# Replacements in a minibinder against a bacterial nucleotidyl transferase domain

The target was a bacterial polymerase nucleotidyl transferase domain-containing protein.

Target sequence: MTQAALLEHVTKTIVERFHPKRIMIFGSHARGEAGPDSDLDLFIEMDTLHRPPDRAIAISEVFGLRSWPLDIVVYTPEEVRRLRNINGTLLSVIEKEGKVLYEQR

Starting binder: MDREEAYRKLKRIAERVKDFRNARNPRVREYGRILYYYTILYIEELRNGLSDVDEDIDDLREFLERMRRHAEEAGDEEYLRLFDELFAEVLA

Co-folded model of the target and the binder:
Amino acid sequence: MTQAALLEHVTKTIVERFHPKRIMIFGSHARGEAGPDSDLDLFIEMDTLHRPPDRAIAISEVFGLRSWPLDIVVYTPEEVRRLRNINGTLLSVIEKEGKVLYEQR
Amino acid sequence: MDREEAYRKLKRIAERVKDFRNARNPRVREYGRILYYYTILYIEELRNGLSDVDEDIDDLREFLERMRRHAEEAGDEEYLRLFDELFAEVLA
């Protein structure tokens, strides 16, 4: 499976199962610096009742144990609103350097 | 706990989280990356007055306890030692 096909599959699966507001890719893939062993770094904005550590677990478990590394960061829309204009936060870097894979209309 | 103490603990954990990313056990690697991003979120909220310090530390403690239970079940003594060091730093 090509990296593009993998990314499309992962994005579609997350959208169908979790109904996020937004999915972005960040890190080395977003910068065009990814190699075959690079992590897939996903940022997901979604409503959720999970405590922060359980958000990523819930999503990653859909994909099971994997041979490809997947990093998942999940913020709620409220957290996004609070943090997005504060310089030096992880979110500000993601929004500056990342690429949108999905955004709910 | 006061905010400065919580900040120091969270920063210490973020520094130690890189020990997990090369772990041989894939569950350890996964939970370590979650721990890293989770501590970053709490650090950022704490620095900007957006969080309840006691709730954040309680969440972190609960997550560390869950990670430790996984390490025990796997019999991973290296991970158990690393986790116990982190746990002591959070709870001391």

All structures and outcomes here are computed predictions, and none was verified by measurement.

1. The E55R variant brought no predicted gain or loss in binding, so the starting design remained the incumbent, the best so far. On the binder's third helix, E55 had made no lasting contact. Arginine lay against target R51, where added contact may have offset repulsion between like charges. Binder P26 also left target L65.

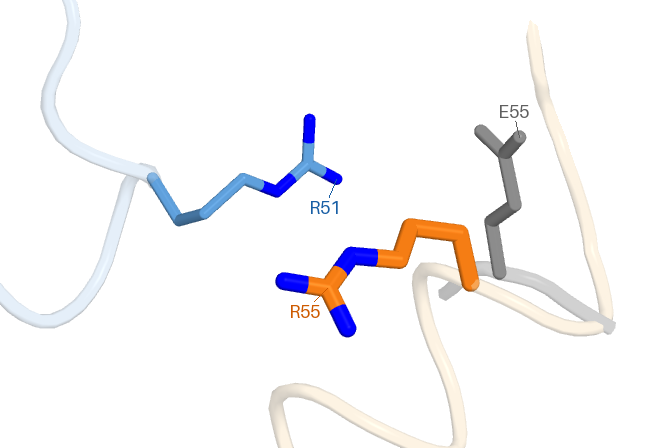
Binder E55R beside target R51, with the old side chain gray, the new one orange and target residues blue. Here and below, any dashes link polar atoms that lie close in one sampled model; a bond that most other predictions lack is treated as absent in the text.

2. When I34H and L41A were made, predicted binding was poorer, and both were discarded. On the second helix, I34 had rested on target P53, A56 and I57, whereas histidine met A56 and I72. L41 had covered target P52 and Y75, but alanine only grazed Y75. Binder E45 also lost its salt bridge to target R82. Thinner nonpolar packing was a plausible cause, though either replacement could have been responsible.

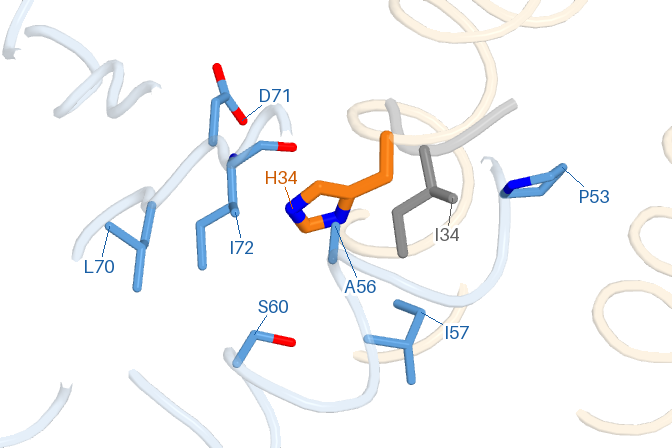
Binder I34H with target P53, A56, I57 and I72.

3. With R66E, the modelled complex seemed just as tightly bound, and the incumbent stayed. Binder R66, on the third helix, had formed a salt bridge with target D54, while glutamate found no regular partner. The P26 contact with target L65 went too. Apparently neither interaction contributed much.

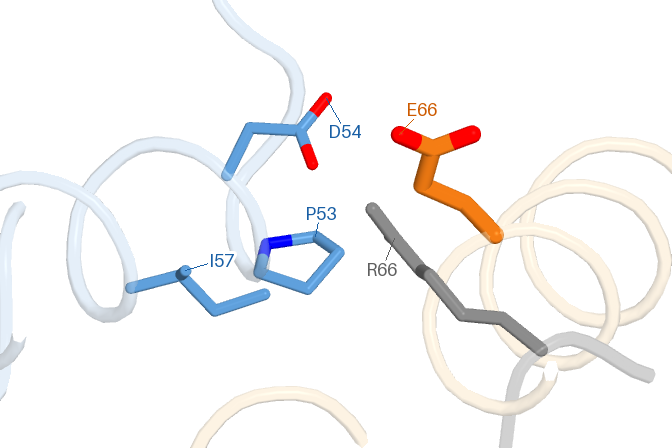
Binder R66E near target P53, D54 and I57.

4. The P26I and L41E variant was dropped, as it was predicted to bind worse. Binder position 26, on the second helix, shifted from target L65 to W68 and P69. Glutamate at 41 gave up target P52 and hydrogen-bonded to Y75 and the L90 backbone, while binder E44 lost its own bond to that backbone. Placing a charge in nonpolar surroundings may have cost more than the new bonds repaid, but L41E was not tested alone.

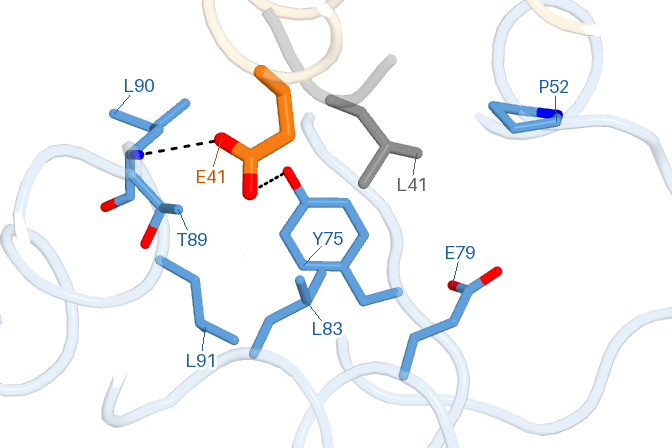
Binder L41E among target P52, Y75, T89 and L90.

5. When Y42F and F63Y were made, expected binding was comparable, and neither was kept. Removing the hydroxyl at binder position 42 ended its contact with target P52. Adding one at 63, on the third helix, left that ring against target P53. Unless the effects cancelled, neither hydroxyl mattered much.

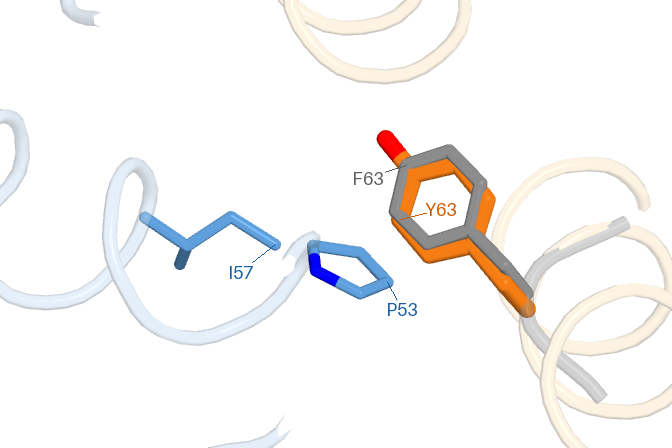
Binder F63Y near target P53 and I57.

6. With Y38F and D59R, the modelled complex seemed far more loosely bound, and both were rejected. Phenylalanine at binder position 38 preserved the packing on target P52 and P53. On the third helix, however, D59 had formed a salt bridge with target R51, and arginine turned that attraction into a meeting of positive charges. This reversal was the likelier culprit, although the paired change could not prove it.

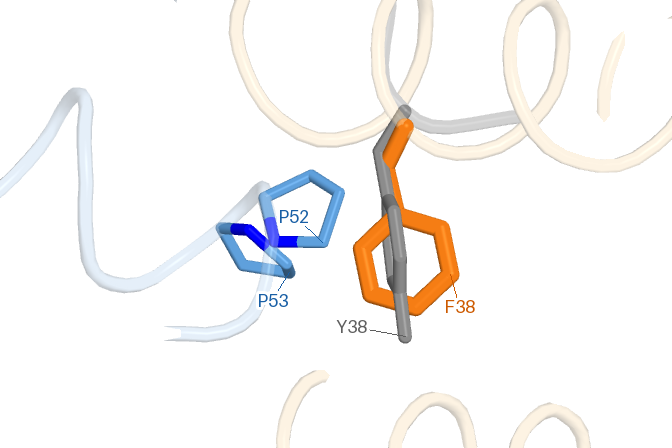
Binder Y38F against target P52 and P53.

7. The R33Y and Y37M variant was predicted to bind worse and was set aside. Binder R33, on the second helix, had formed salt bridges with target D39 and D71. Tyrosine still touched D71 but offered no positive charge. One turn along, methionine kept the contacts of Y37 with target V73 and L90 but missed D71. Lost charge pairing, a lost ring or both could explain the decline.

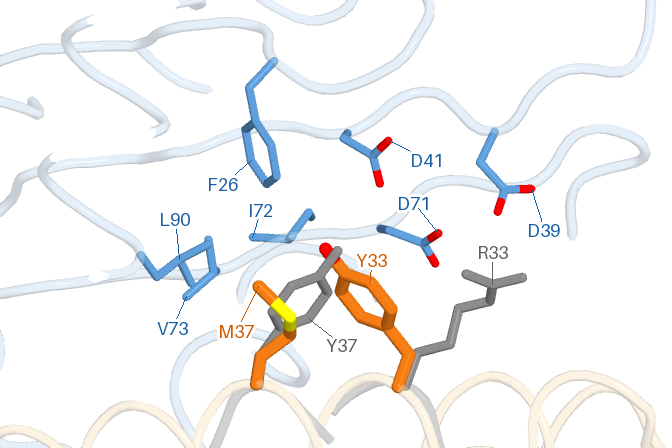
Binder R33Y and Y37M with target D39, D71, V73 and L90.

8. When L41M was made, predicted binding was comparable, so the incumbent kept leucine. Methionine retained target P52 and Y75 and extended to E79, while binder Y37 picked up target F26. A flexible nonpolar chain seemed an adequate substitute here, though its extra reach brought no evident benefit.

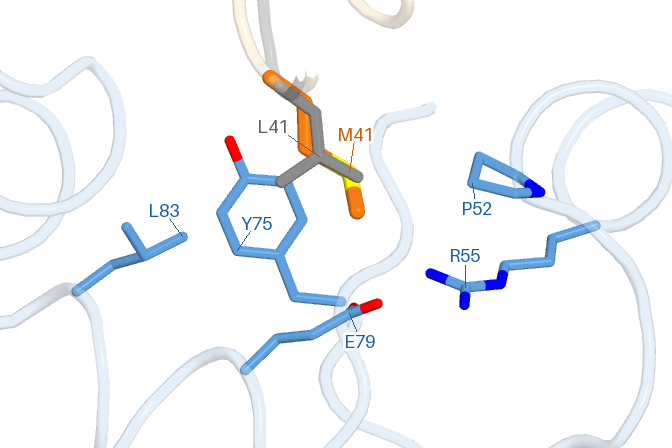
Binder L41M with target P52, Y75 and E79.

9. With N48V and R66F, the complex was predicted to be just as tightly bound, and neither was retained. Late in the second helix, valine touched target I86 as asparagine had. Phenylalanine at binder position 66 traded the salt bridge with target D54 for packing on I57, and binder E45 lost its bridge to target R82. As in variant 3, the D54 pairing looked dispensable.

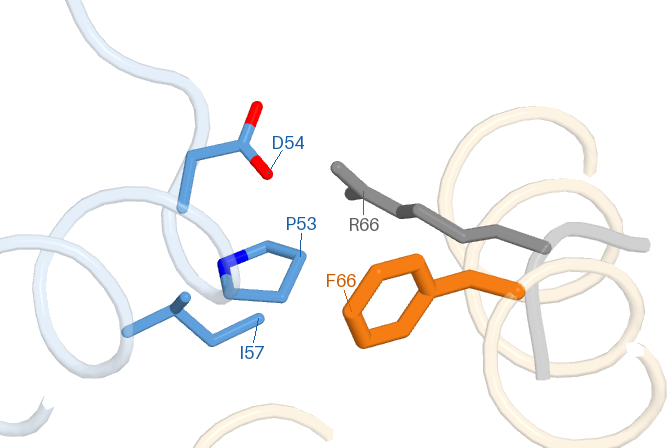
Binder R66F near target P53, D54 and I57.

10. The E45Y variant showed neither gain nor loss in computed binding and was not adopted. Binder E45 had faced mixed charges, attracted by target R82 but close to acidic E79. Tyrosine gave up the salt bridge and instead leaned on and hydrogen-bonded to E79, while binder E44 gained a bond to target Y75. These exchanges may have balanced out.

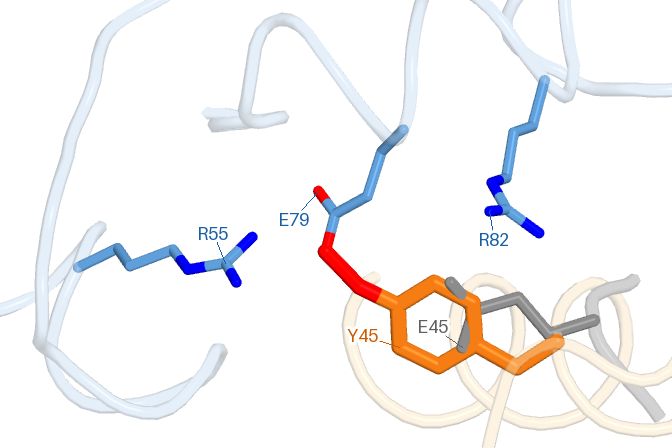
Binder E45Y near target E79 and R82.

11. When I34V was made, expected binding was similar, and isoleucine stayed. Valine, shorter by one carbon, lost target A56 but still rested on P53 and I57, and binder P26 left target L65. A branched nonpolar side chain of either size seemed to suit this patch.

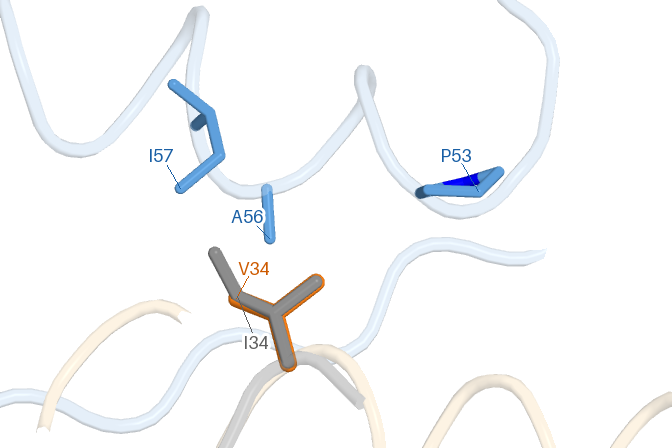
Binder I34V against target P53, A56 and I57.

12. With L41F and E45D, the modelled complex seemed more tightly bound, and this variant became the incumbent. Phenylalanine kept target P52 and Y75 and reached E79, while binder Y37 gained target F26. The shorter aspartate held the salt bridge to target R82 without sitting close to E79. Methionine at 41 had reached the same residues with no benefit, so the broad, rigid ring, the relieved repulsion or their combination probably made the difference.

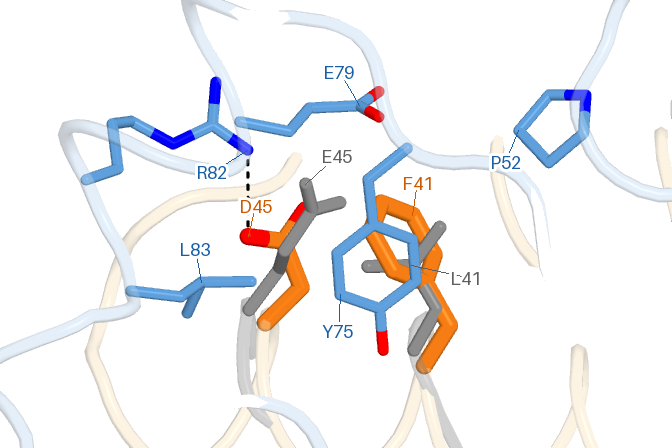
Binder L41F and E45D with target P52, Y75, E79 and R82.

13. The Y38V variant was a keeper, predicted to bind better, and became the incumbent. In the previous incumbent, binder Y38 had packed against target P52, P53 and R55 and hydrogen-bonded to the backbone of P52 and V74. Valine kept only the proline packing. The contacts did not explain the gain, though a smaller side chain may have let the helix settle more comfortably. The hydroxyl's dispensability here also pointed toward D59R as the problem in variant 6.

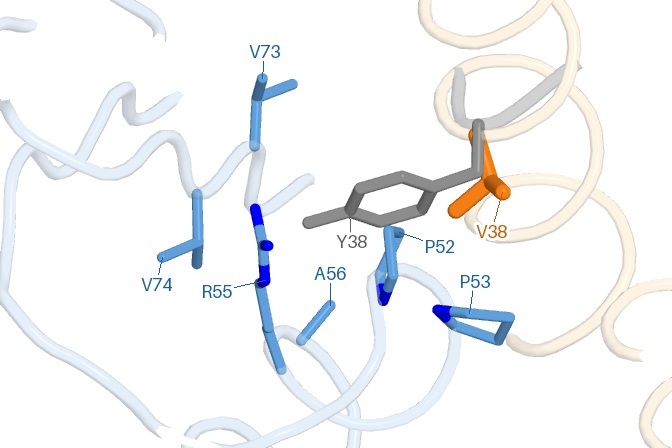
Binder Y38V near target P52, P53, R55 and V74.

14. When L50F and E55R were made, predicted binding was better, and both entered the incumbent. In the loop after the binder's second helix, phenylalanine lay on target R82 as leucine had, and a ring can stack favorably against arginine. Binder E55 had by now formed a salt bridge with target R51, which E55R exchanged for contact between like charges. Since E55R alone had been neutral in variant 1, L50F was the likelier contributor, although the background had changed.

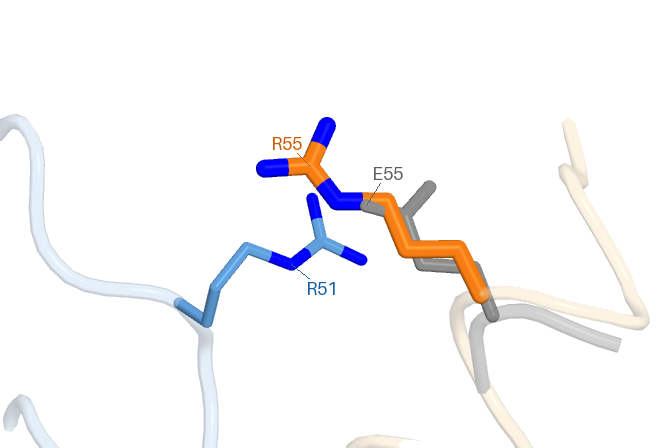
Binder E55R beside target R51.

15. With R3D, the modelled complex seemed as tightly bound as before, and the replacement was not kept. Position 3, on the binder's first helix, made no sustained target contact with either charge, which probably explained the indifference.

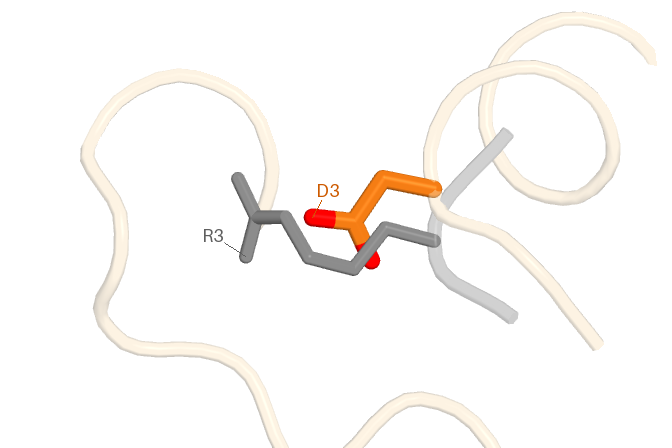
Binder R3D, with no target residue close enough to be drawn.

16. The L91F variant offered no predicted gain or loss, leaving the incumbent unchanged. Neither leucine nor phenylalanine engaged the target from the end of the binder's fourth helix, so the added bulk presumably had nothing there to grip.

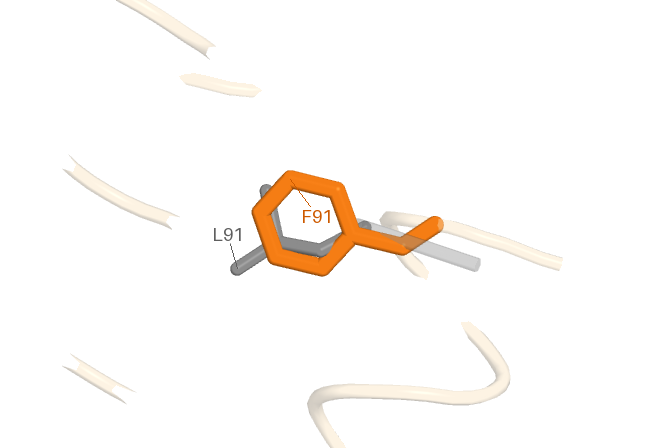
Binder L91F, with no target residue near enough to be shown.

17. When P26Q, E30D, E44D and F63T were made, predicted binding improved, and all were carried forward. Binder P26 had no stable contact in the incumbent, whereas glutamine hydrogen-bonded to the backbone of target G64 and R66 and packed against L65 and R66. Aspartate at 30 kept a salt bridge to target R66 but lost the hydrogen bond to S60. Aspartate at 44 preserved contact with target T89 and the bond to the L90 backbone. Threonine at 63 retained target P53 but released I57. Elsewhere, binder R33 paired with target D39, and binder I40 met target L90. The glutamine's bonds were an appealing explanation, but no replacement was isolated.

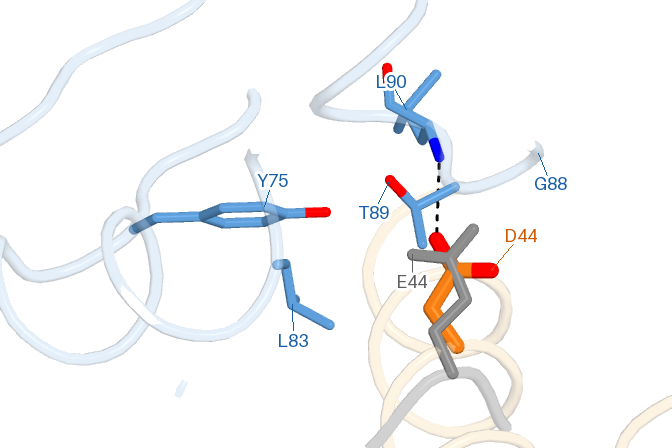
Binder E44D near target G88, T89 and L90.

Variant 17 was the best design overall and was predicted to bind far better than the start, with a confidently modelled interface. It carried P26Q, E30D, Y38V, L41F, E44D, E45D, L50F, E55R and F63T.

Final binder: MDREEAYRKLKRIAERVKDFRNARNQRVRDYGRILYYVTIFYIDDLRNGFSDVDRDIDDLRETLERMRRHAEEAGDEEYLRLFDELFAEVLA

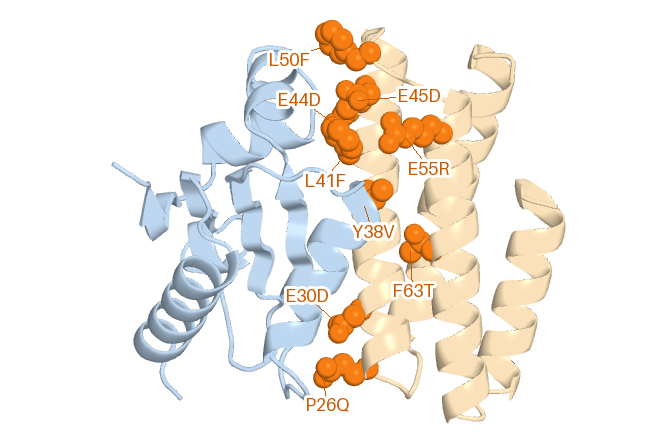
The whole final complex, with the target pale blue, the binder pale orange and side chains that differ from the start as orange spheres.

The predictions favored a binder whose second helix carried most of the interface on a largely nonpolar face. They favored isoleucine or valine at 34 against the target helix bearing I57, and compact valine over tyrosine at 38 against target P52 and P53. Tyrosine remained at 37, spanning target F26, D71, V73 and L90. Position 41 appeared to need a large nonpolar side chain against target P52 and Y75, with phenylalanine in the best designs. Another phenylalanine, at 50, lay on target R82 and L83.

Around this core, the favored design offered complementary polar groups: binder R33 for target D39 and D71, binder D30 for target R66, binder D45 for target R82, and binder D56 and D59 for target R51. Binder Q26 and D44 hydrogen-bonded to the backbone of target loops. Binder positions 3, 66 and 91 tolerated every replacement tried.

The predictions argued most strongly against the variant with arginine at 59, although arginine at 55 was accepted beside the same target R51. They also disfavored variants with alanine or glutamate at 41, histidine at 34, or the loss of both R33 and Y37. Each of these warnings came from paired replacements, so the blame on any single residue remained an inference.